The target was methylated-DNA--protein-cysteine methyltransferase from Bacillota.

Target sequence: MIEYAFYDFEFGILEIGYTNTAVVLLKPVEKIDADNKPSALSDLAFEQVCEYLKGHRKTFDFPYELHGTDFQKKVWDALRRIPYGETRTYKEIAGAVGNPKASRAVGMANNKNPLIIVVPCHRVIGANGNLVGYAGGLDMKKALLELERKEVW

Starting minibinder sequence: MSRRERRDAETEQQLDDAQFLLDRFQEHIREKREARSPEELERAAKRVRMYGAVLSEALRSFEQEADEFTPANRRRLERLIREFERALEEAQ

All structures and effects on binding described here were computed rather than measured, and they may be mistaken.

## Round 1: L21I and V54L

Changing the binder with L21I and V54L produced much weaker predicted binding. In the starting design, which served as the first baseline, L21 on helix 1 had rested against the target's P63, and V54 on helix 2 against the target's A40, L41 and L44. The variant had no reliable bound arrangement, so its contacts could not be read. Isoleucine branches closer to the backbone than leucine, and leucine is larger than valine, so either change may have spoiled a close fit.

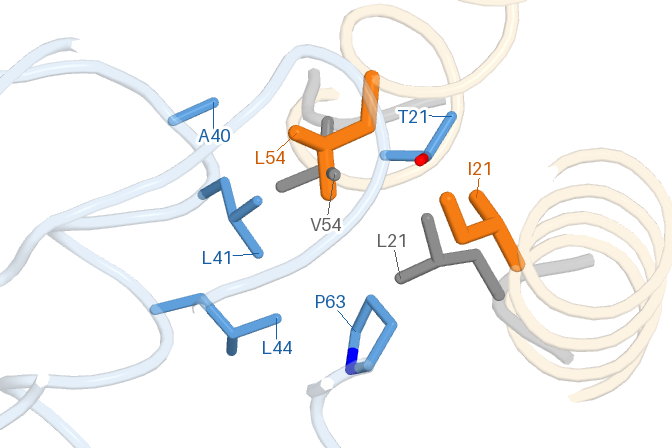
Binder changes L21I and V54L near the target's T21, A40, L41, L44 and P63, with old side chains in gray, new ones in orange and target residues in blue. Each close-up shows one of several predicted models, with close polar atoms joined by dashes; the discussion ignores those that don't recur across predictions.

## Round 2: F20L and Y51L

Following F20L and Y51L, the complex showed severely impaired binding in the prediction. The binder's F20, on helix 1, had lain against the target loop formed by D61, F62 and P63. Its Y51, on helix 2, had touched the target's L44 and hydrogen-bonded to Q48 and to both the side chain and backbone of D61. The variant could not be placed on the target with any certainty. Leucine has neither a broad ring nor a hydroxyl, which may explain the loss, although the two changes could not be judged separately.

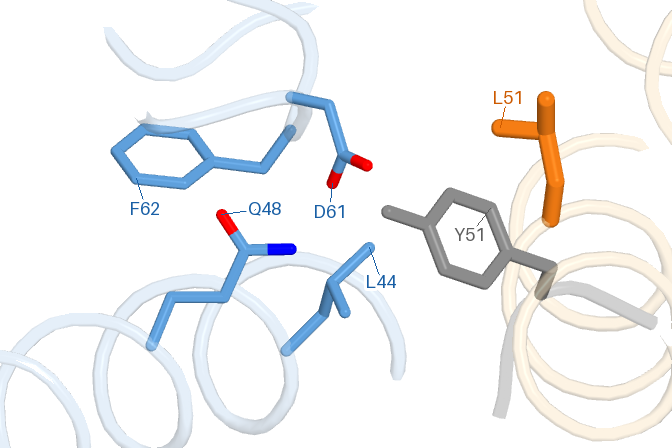
Binder change Y51L beside the target's L44, Q48, D61 and F62.

## Round 3: R47Y

Comparing R47Y with the baseline for predicted binding gave the advantage to the variant. The binder's R47, on helix 2, had placed its positive charge near the target's R57. Tyrosine instead lay along the target helix at L44, E47, Q48 and E51 and hydrogen-bonded to E51 and R57. Nearby, the binder's R43 gained a salt bridge to the target's E51, though it also came close to R57, and the binder's K46 settled against the target's E47. The binder's S61 lost its packing with the target's N20.

The gain probably came from exchanging a repelled charge for a ring that could both cover the surface and bond to its polar groups. R47Y was carried into the baseline.

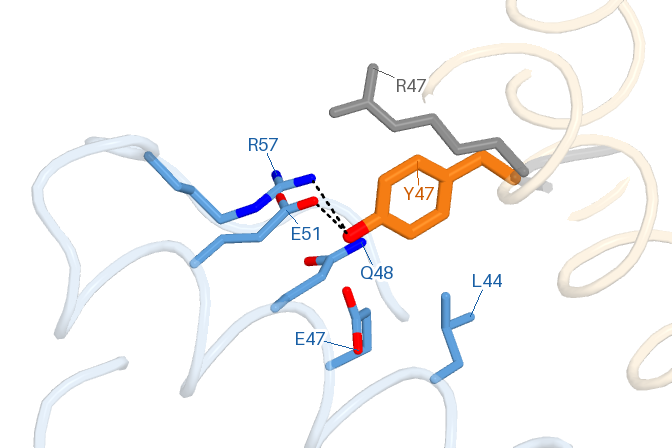
Binder change R47Y with the target's L44, E47, Q48, E51 and R57.

## Round 4: M50N

When M50N was modeled, the complex with the target was strongly destabilized. The binder's M50, on helix 2, had stretched across the target's D43, L44 and E47, whereas asparagine made only a hydrogen bond to E47. The binder's Y47 also lost packing against the target's Q48 and E51, and its V54 came away from the target's L44. A short polar side chain apparently could not replace methionine's long nonpolar surface, even with a new hydrogen bond. The baseline was kept.

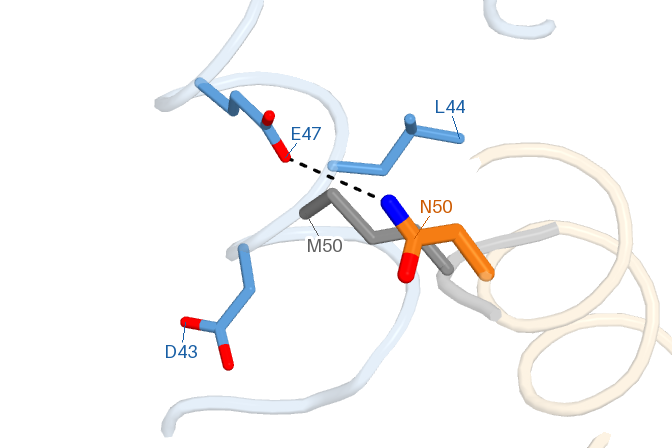
Binder change M50N facing the target's D43, L44 and E47.

## Round 5: F20Y and L21R

F20Y and L21R together produced far weaker predicted binding. The binder's Y20 kept contact with the target's D61 but no longer reached F62 or P63, while R21 still touched P63 as leucine had. The binder's Q14 lost its hydrogen bond to the target's N20, and its D17 moved away from T21 and E65. New contacts from the binder's V54 to the target's P63, and from its E57 to N20, did not compensate. Both changes brought polar groups toward the nonpolar ring of P63, and either could have unsettled helix 1.

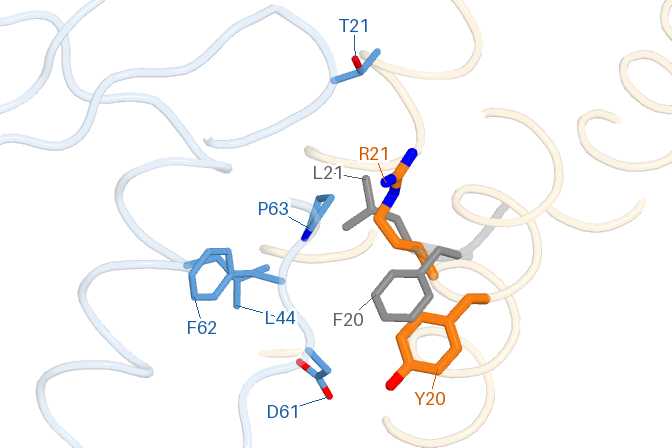
Binder changes F20Y and L21R near the target's T21, L44, D61, F62 and P63.

## Round 6: L21W

Following L21W alone, modeled binding was greatly impaired. Tryptophan kept leucine's contact with the target's P63 and added one with T21. However, the binder's D17 lost its own contact with T21, and its F20 lifted off the target's D61 and F62. The large ring seemed to gain surface at its neighbors' expense, suggesting that there was little spare room at this position.

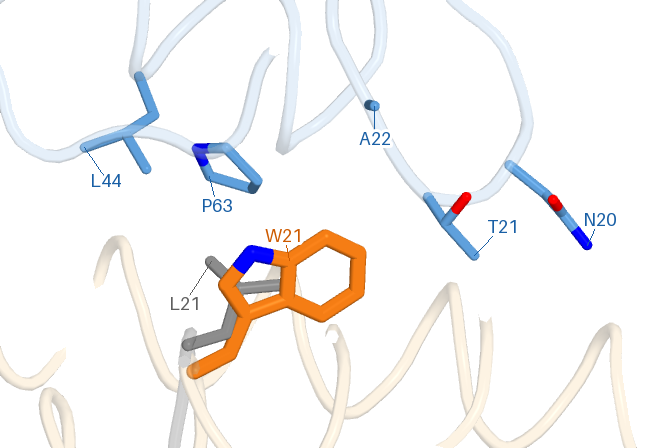
Binder change L21W with the target's N20, T21, A22, L44 and P63.

## Round 7: Y47Q

Between Y47Q and the baseline, the advantage in predicted binding went to the baseline. Glutamine only grazed the target's L44 and E51, and the hydrogen bonds that tyrosine had made to E51 and R57 were gone. The binder's K46 also lost its packing on the target's E47 and a salt bridge to E51. Since glutamine is neutral too, tyrosine's benefit probably went beyond removing arginine's charge and depended on its ring and reach.

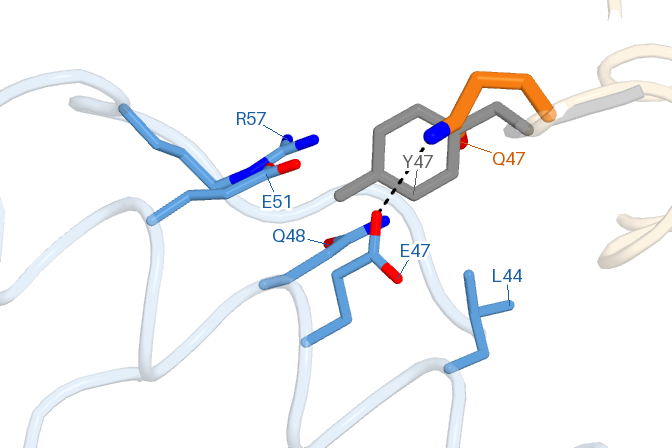
Binder change Y47Q beside the target's L44, E47, Q48, E51 and R57.

## Round 8: D17G and Y51R

When D17G and Y51R were modeled, the complex was heavily destabilized. The binder's D17, on helix 1, had touched the target's T21 and P63 while sitting near the like charge of E65. Glycine made no lasting contact. The binder's R51 formed a salt bridge to the target's D61, but gave up tyrosine's contact with L44 and its hydrogen bonds to Q48 and the D61 backbone.

The binder's F20 also slipped off the target's F62 and P63, and Q14 lost its bond to N20. The new charge pair evidently did not cover these losses, and glycine may also have loosened the helix.

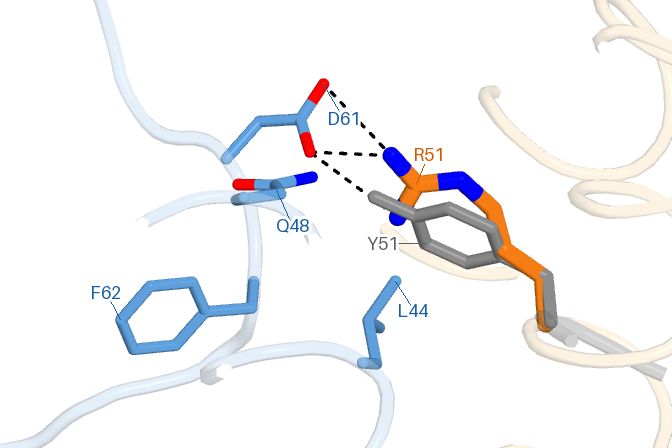
Binder change Y51R with the target's L44, Q48, D61 and F62.

## Round 9: Q14L and Y51R

Q14L with Y51R produced much weaker binding in the model. No dependable docked structure emerged, so the new contacts were unknown. Leucine could not have kept the hydrogen bond from the binder's Q14, on helix 1, to the target's N20. Y51R was shared with round 8, which made the loss of that tyrosine the likelier cause without proving it.

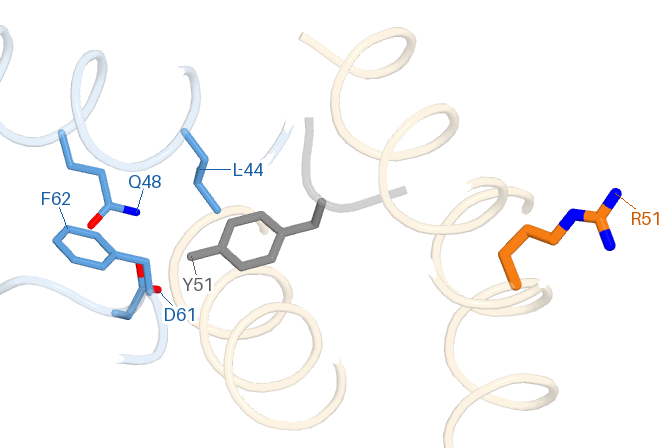
Binder change Y51R, with the variant laid onto the earlier design's pose, near the target's L44, Q48, D61 and F62.

## Round 10: Y47R and Y51W

Following Y47R and Y51W, predicted binding was sharply impaired. Arginine at binder position 47 again sat near the target's R57, with none of tyrosine's packing. The binder's W51 covered the target's L44, D61, F62 and P63 but made no hydrogen bonds to Q48 or D61. The binder's F20 lost the target's D61 and F62, perhaps displaced by the larger ring. Its R43 lost the salt bridge to the target's E51, while its D17 gained a hydrogen bond to T21.

Y47R by itself would only have restored the starting design, which had trailed the baseline by less, so tryptophan probably added to the loss.

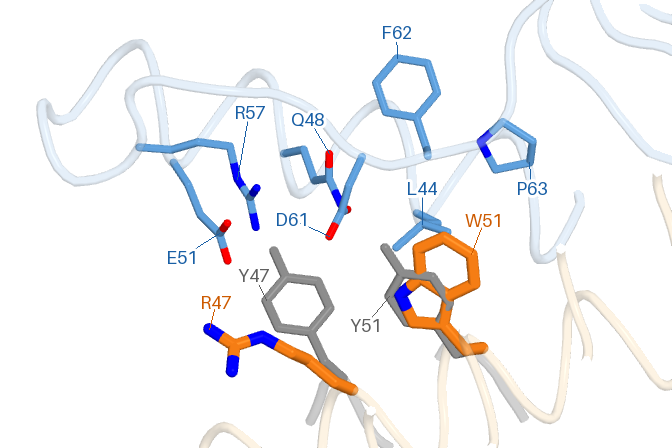
Binder changes Y47R and Y51W among the target's L44, Q48, E51, R57, D61, F62 and P63.

## Round 11: F62M

F62M and the baseline were roughly tied in predicted binding. Methionine, on the binder's helix 2, leaned on the target's T21 just as phenylalanine had. The binder's Q14 and D17 gained packing and a hydrogen bond, respectively, with T21, and its S61 regained packing with the target's N20, all without clear benefit. This position seemed not to need a ring. The change was not carried forward.

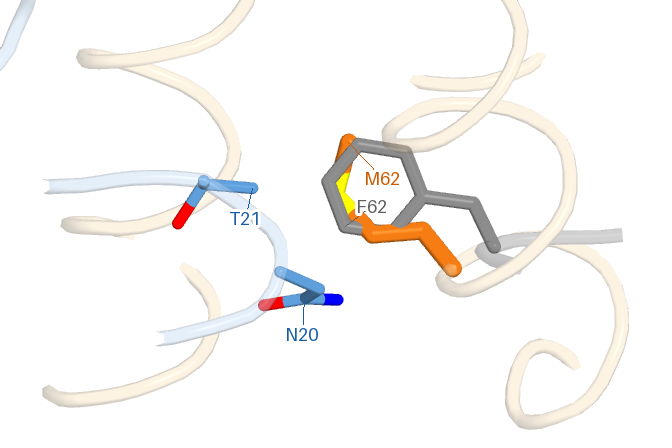
Binder change F62M next to the target's N20 and T21.

## Round 12: Y47Q and E57Q

When Y47Q and E57Q were modeled, the complex was destabilized. As in round 7, the binder's Q47 made only glancing contact with the target's L44 and E51. The binder's E57, on helix 2, had rested on the target's A40, whereas glutamine merely brushed S39 and A40. The binder's R43 moved away from the target's E51 and R57, and its Q14 lost the bond to N20. Y47Q alone had caused a similar decline, so little could be concluded about E57Q.

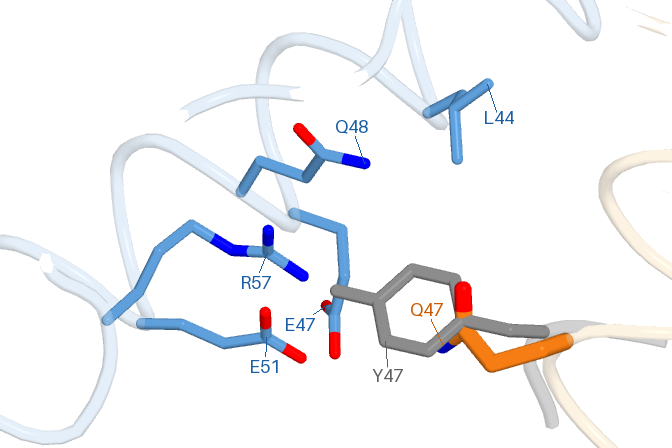
Binder change Y47Q near the target's L44, E47, Q48, E51 and R57.

## Round 13: L21G and Y47I

L21G and Y47I produced far weaker predicted binding, with the binder lying differently on the target. Its G21 had left the target's P63 and hardly reached E65, while its I47 met the target's D61 instead of the helix running from L44 to E51. Trimming a contact on each binder helix may have left too little to hold the original orientation.

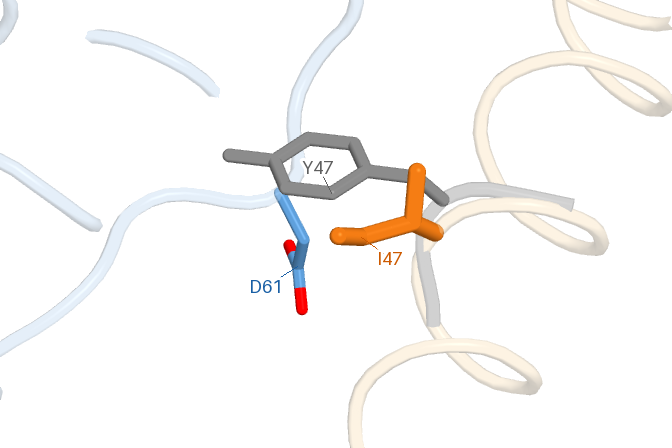
Binder change Y47I near the target's D61, with the old binder laid onto the new pose.

## Round 14: D17N and S61A

Following D17N and S61A, the complex showed improved predicted binding. The binder's N17 kept aspartate's packing against the target's T21 and P63 and hydrogen-bonded to T21 and E65. An amide is about the size of a carboxylate but can donate hydrogen bonds, so a repulsion from E65 became a favorable contact. On helix 2, the binder's A61 only skimmed the target's N20, and the hydrogen bonds from both S61 and Q14 to that residue disappeared.

The contacts pointed to D17N as the source of the gain, but alanine also favors helices, and neither change was tested alone. Both were carried into the baseline.

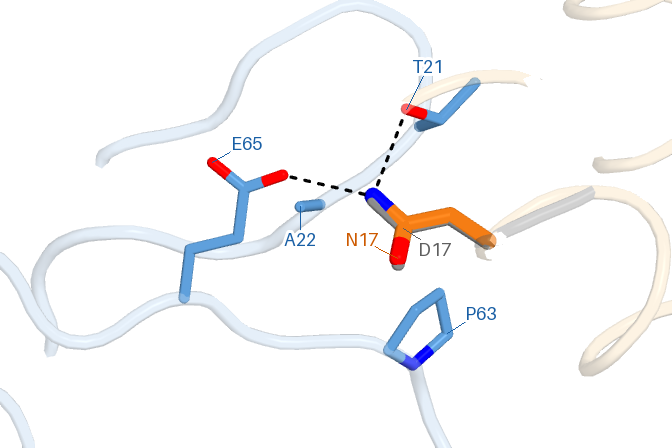
Binder change D17N with the target's T21, A22, P63 and E65.

## Round 15: Y51K

Set against Y51K, the baseline held a large advantage in predicted binding. The variant found no credible position on the target. Lysine could in principle have paired with the target's D61, but it lacked the ring and hydroxyl with which tyrosine had linked L44, Q48 and D61. This single change supported the idea that losing the binder's Y51 had contributed to the declines in rounds 2, 8, 9 and 10.

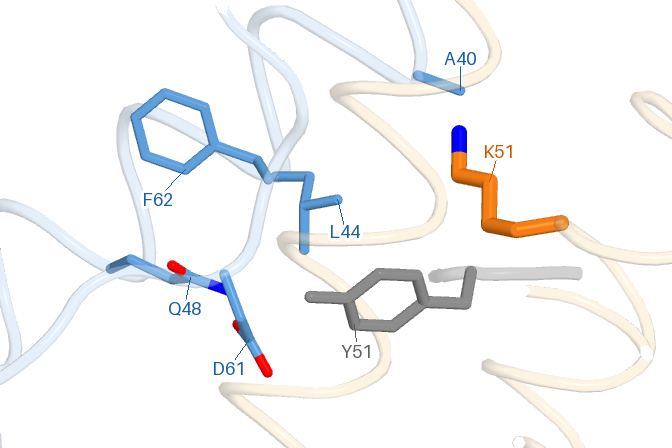
Binder change Y51K, with the variant laid onto the earlier design's pose, near the target's A40, L44, Q48, D61 and F62.

## Round 16: V54A

When V54A was modeled, the complex was stabilized. Valine had touched the target's A40, L41 and L44, whereas alanine touched only A40. Further along helix 2, the binder's A61 now sat against the target's N20. The reduced contact at position 54 did not itself explain the gain. Alanine suits a helix better than valine and may have let the binder settle closer, which would also fit the loss seen when leucine was tried here alongside L21I. V54A was carried forward.

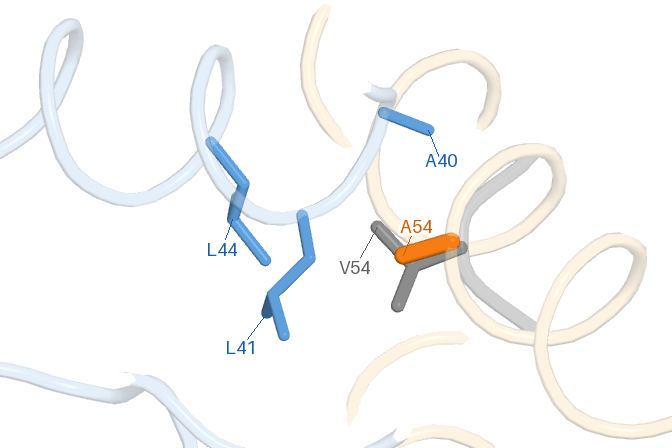
Binder change V54A facing the target's A40, L41 and L44.

## The best design

The best design combined D17N, R47Y, V54A and S61A. It was predicted to bind far better than the starting design, with a well-defined interface.

Final sequence: MSRRERRDAETEQQLDNAQFLLDRFQEHIREKREARSPEELERAAKYVRMYGAALSEALRAFEQEADEFTPANRRRLERLIREFERALEEAQ

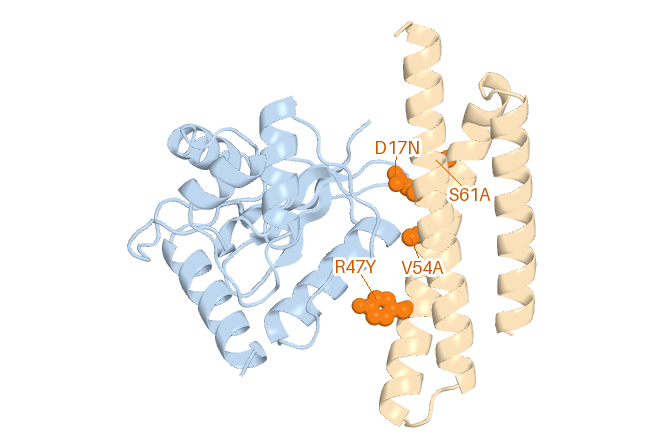
The whole final complex, with the target in pale blue, the binder in pale orange and the side chains that differ from the start as orange spheres.

## What the target wanted

Along the target helix from A40 to E51, the predictions favored tyrosines at binder positions 47 and 51, each combining packing with hydrogen bonds. Y47 reached the target's E51 and R57, and Y51 connected L44 and Q48 to the D61 backbone. They also favored a long nonpolar methionine at binder position 50 and a small alanine at 54. The binder's R43 and K46 added salt bridges to the target's glutamates, although neither was varied.

Against the target loop from D61 to E65, the favored binder residues were F20 and L21, with the untested R24 pairing with D61. F20 was only ever changed alongside another residue. A neutral hydrogen-bond donor at binder position 17 appeared to suit the target's T21 and E65. The edge near the target's N20 and T21 was more forgiving, accepting alanine at binder position 61 (together with D17N) and either phenylalanine or methionine at 62.

The predictions argued against a positive charge at binder position 47, probably against a negative one at 17, and against extra bulk at 21. Above all, they disfavored giving up the packing of the binder's M50 or Y51 for a lone hydrogen bond or salt bridge.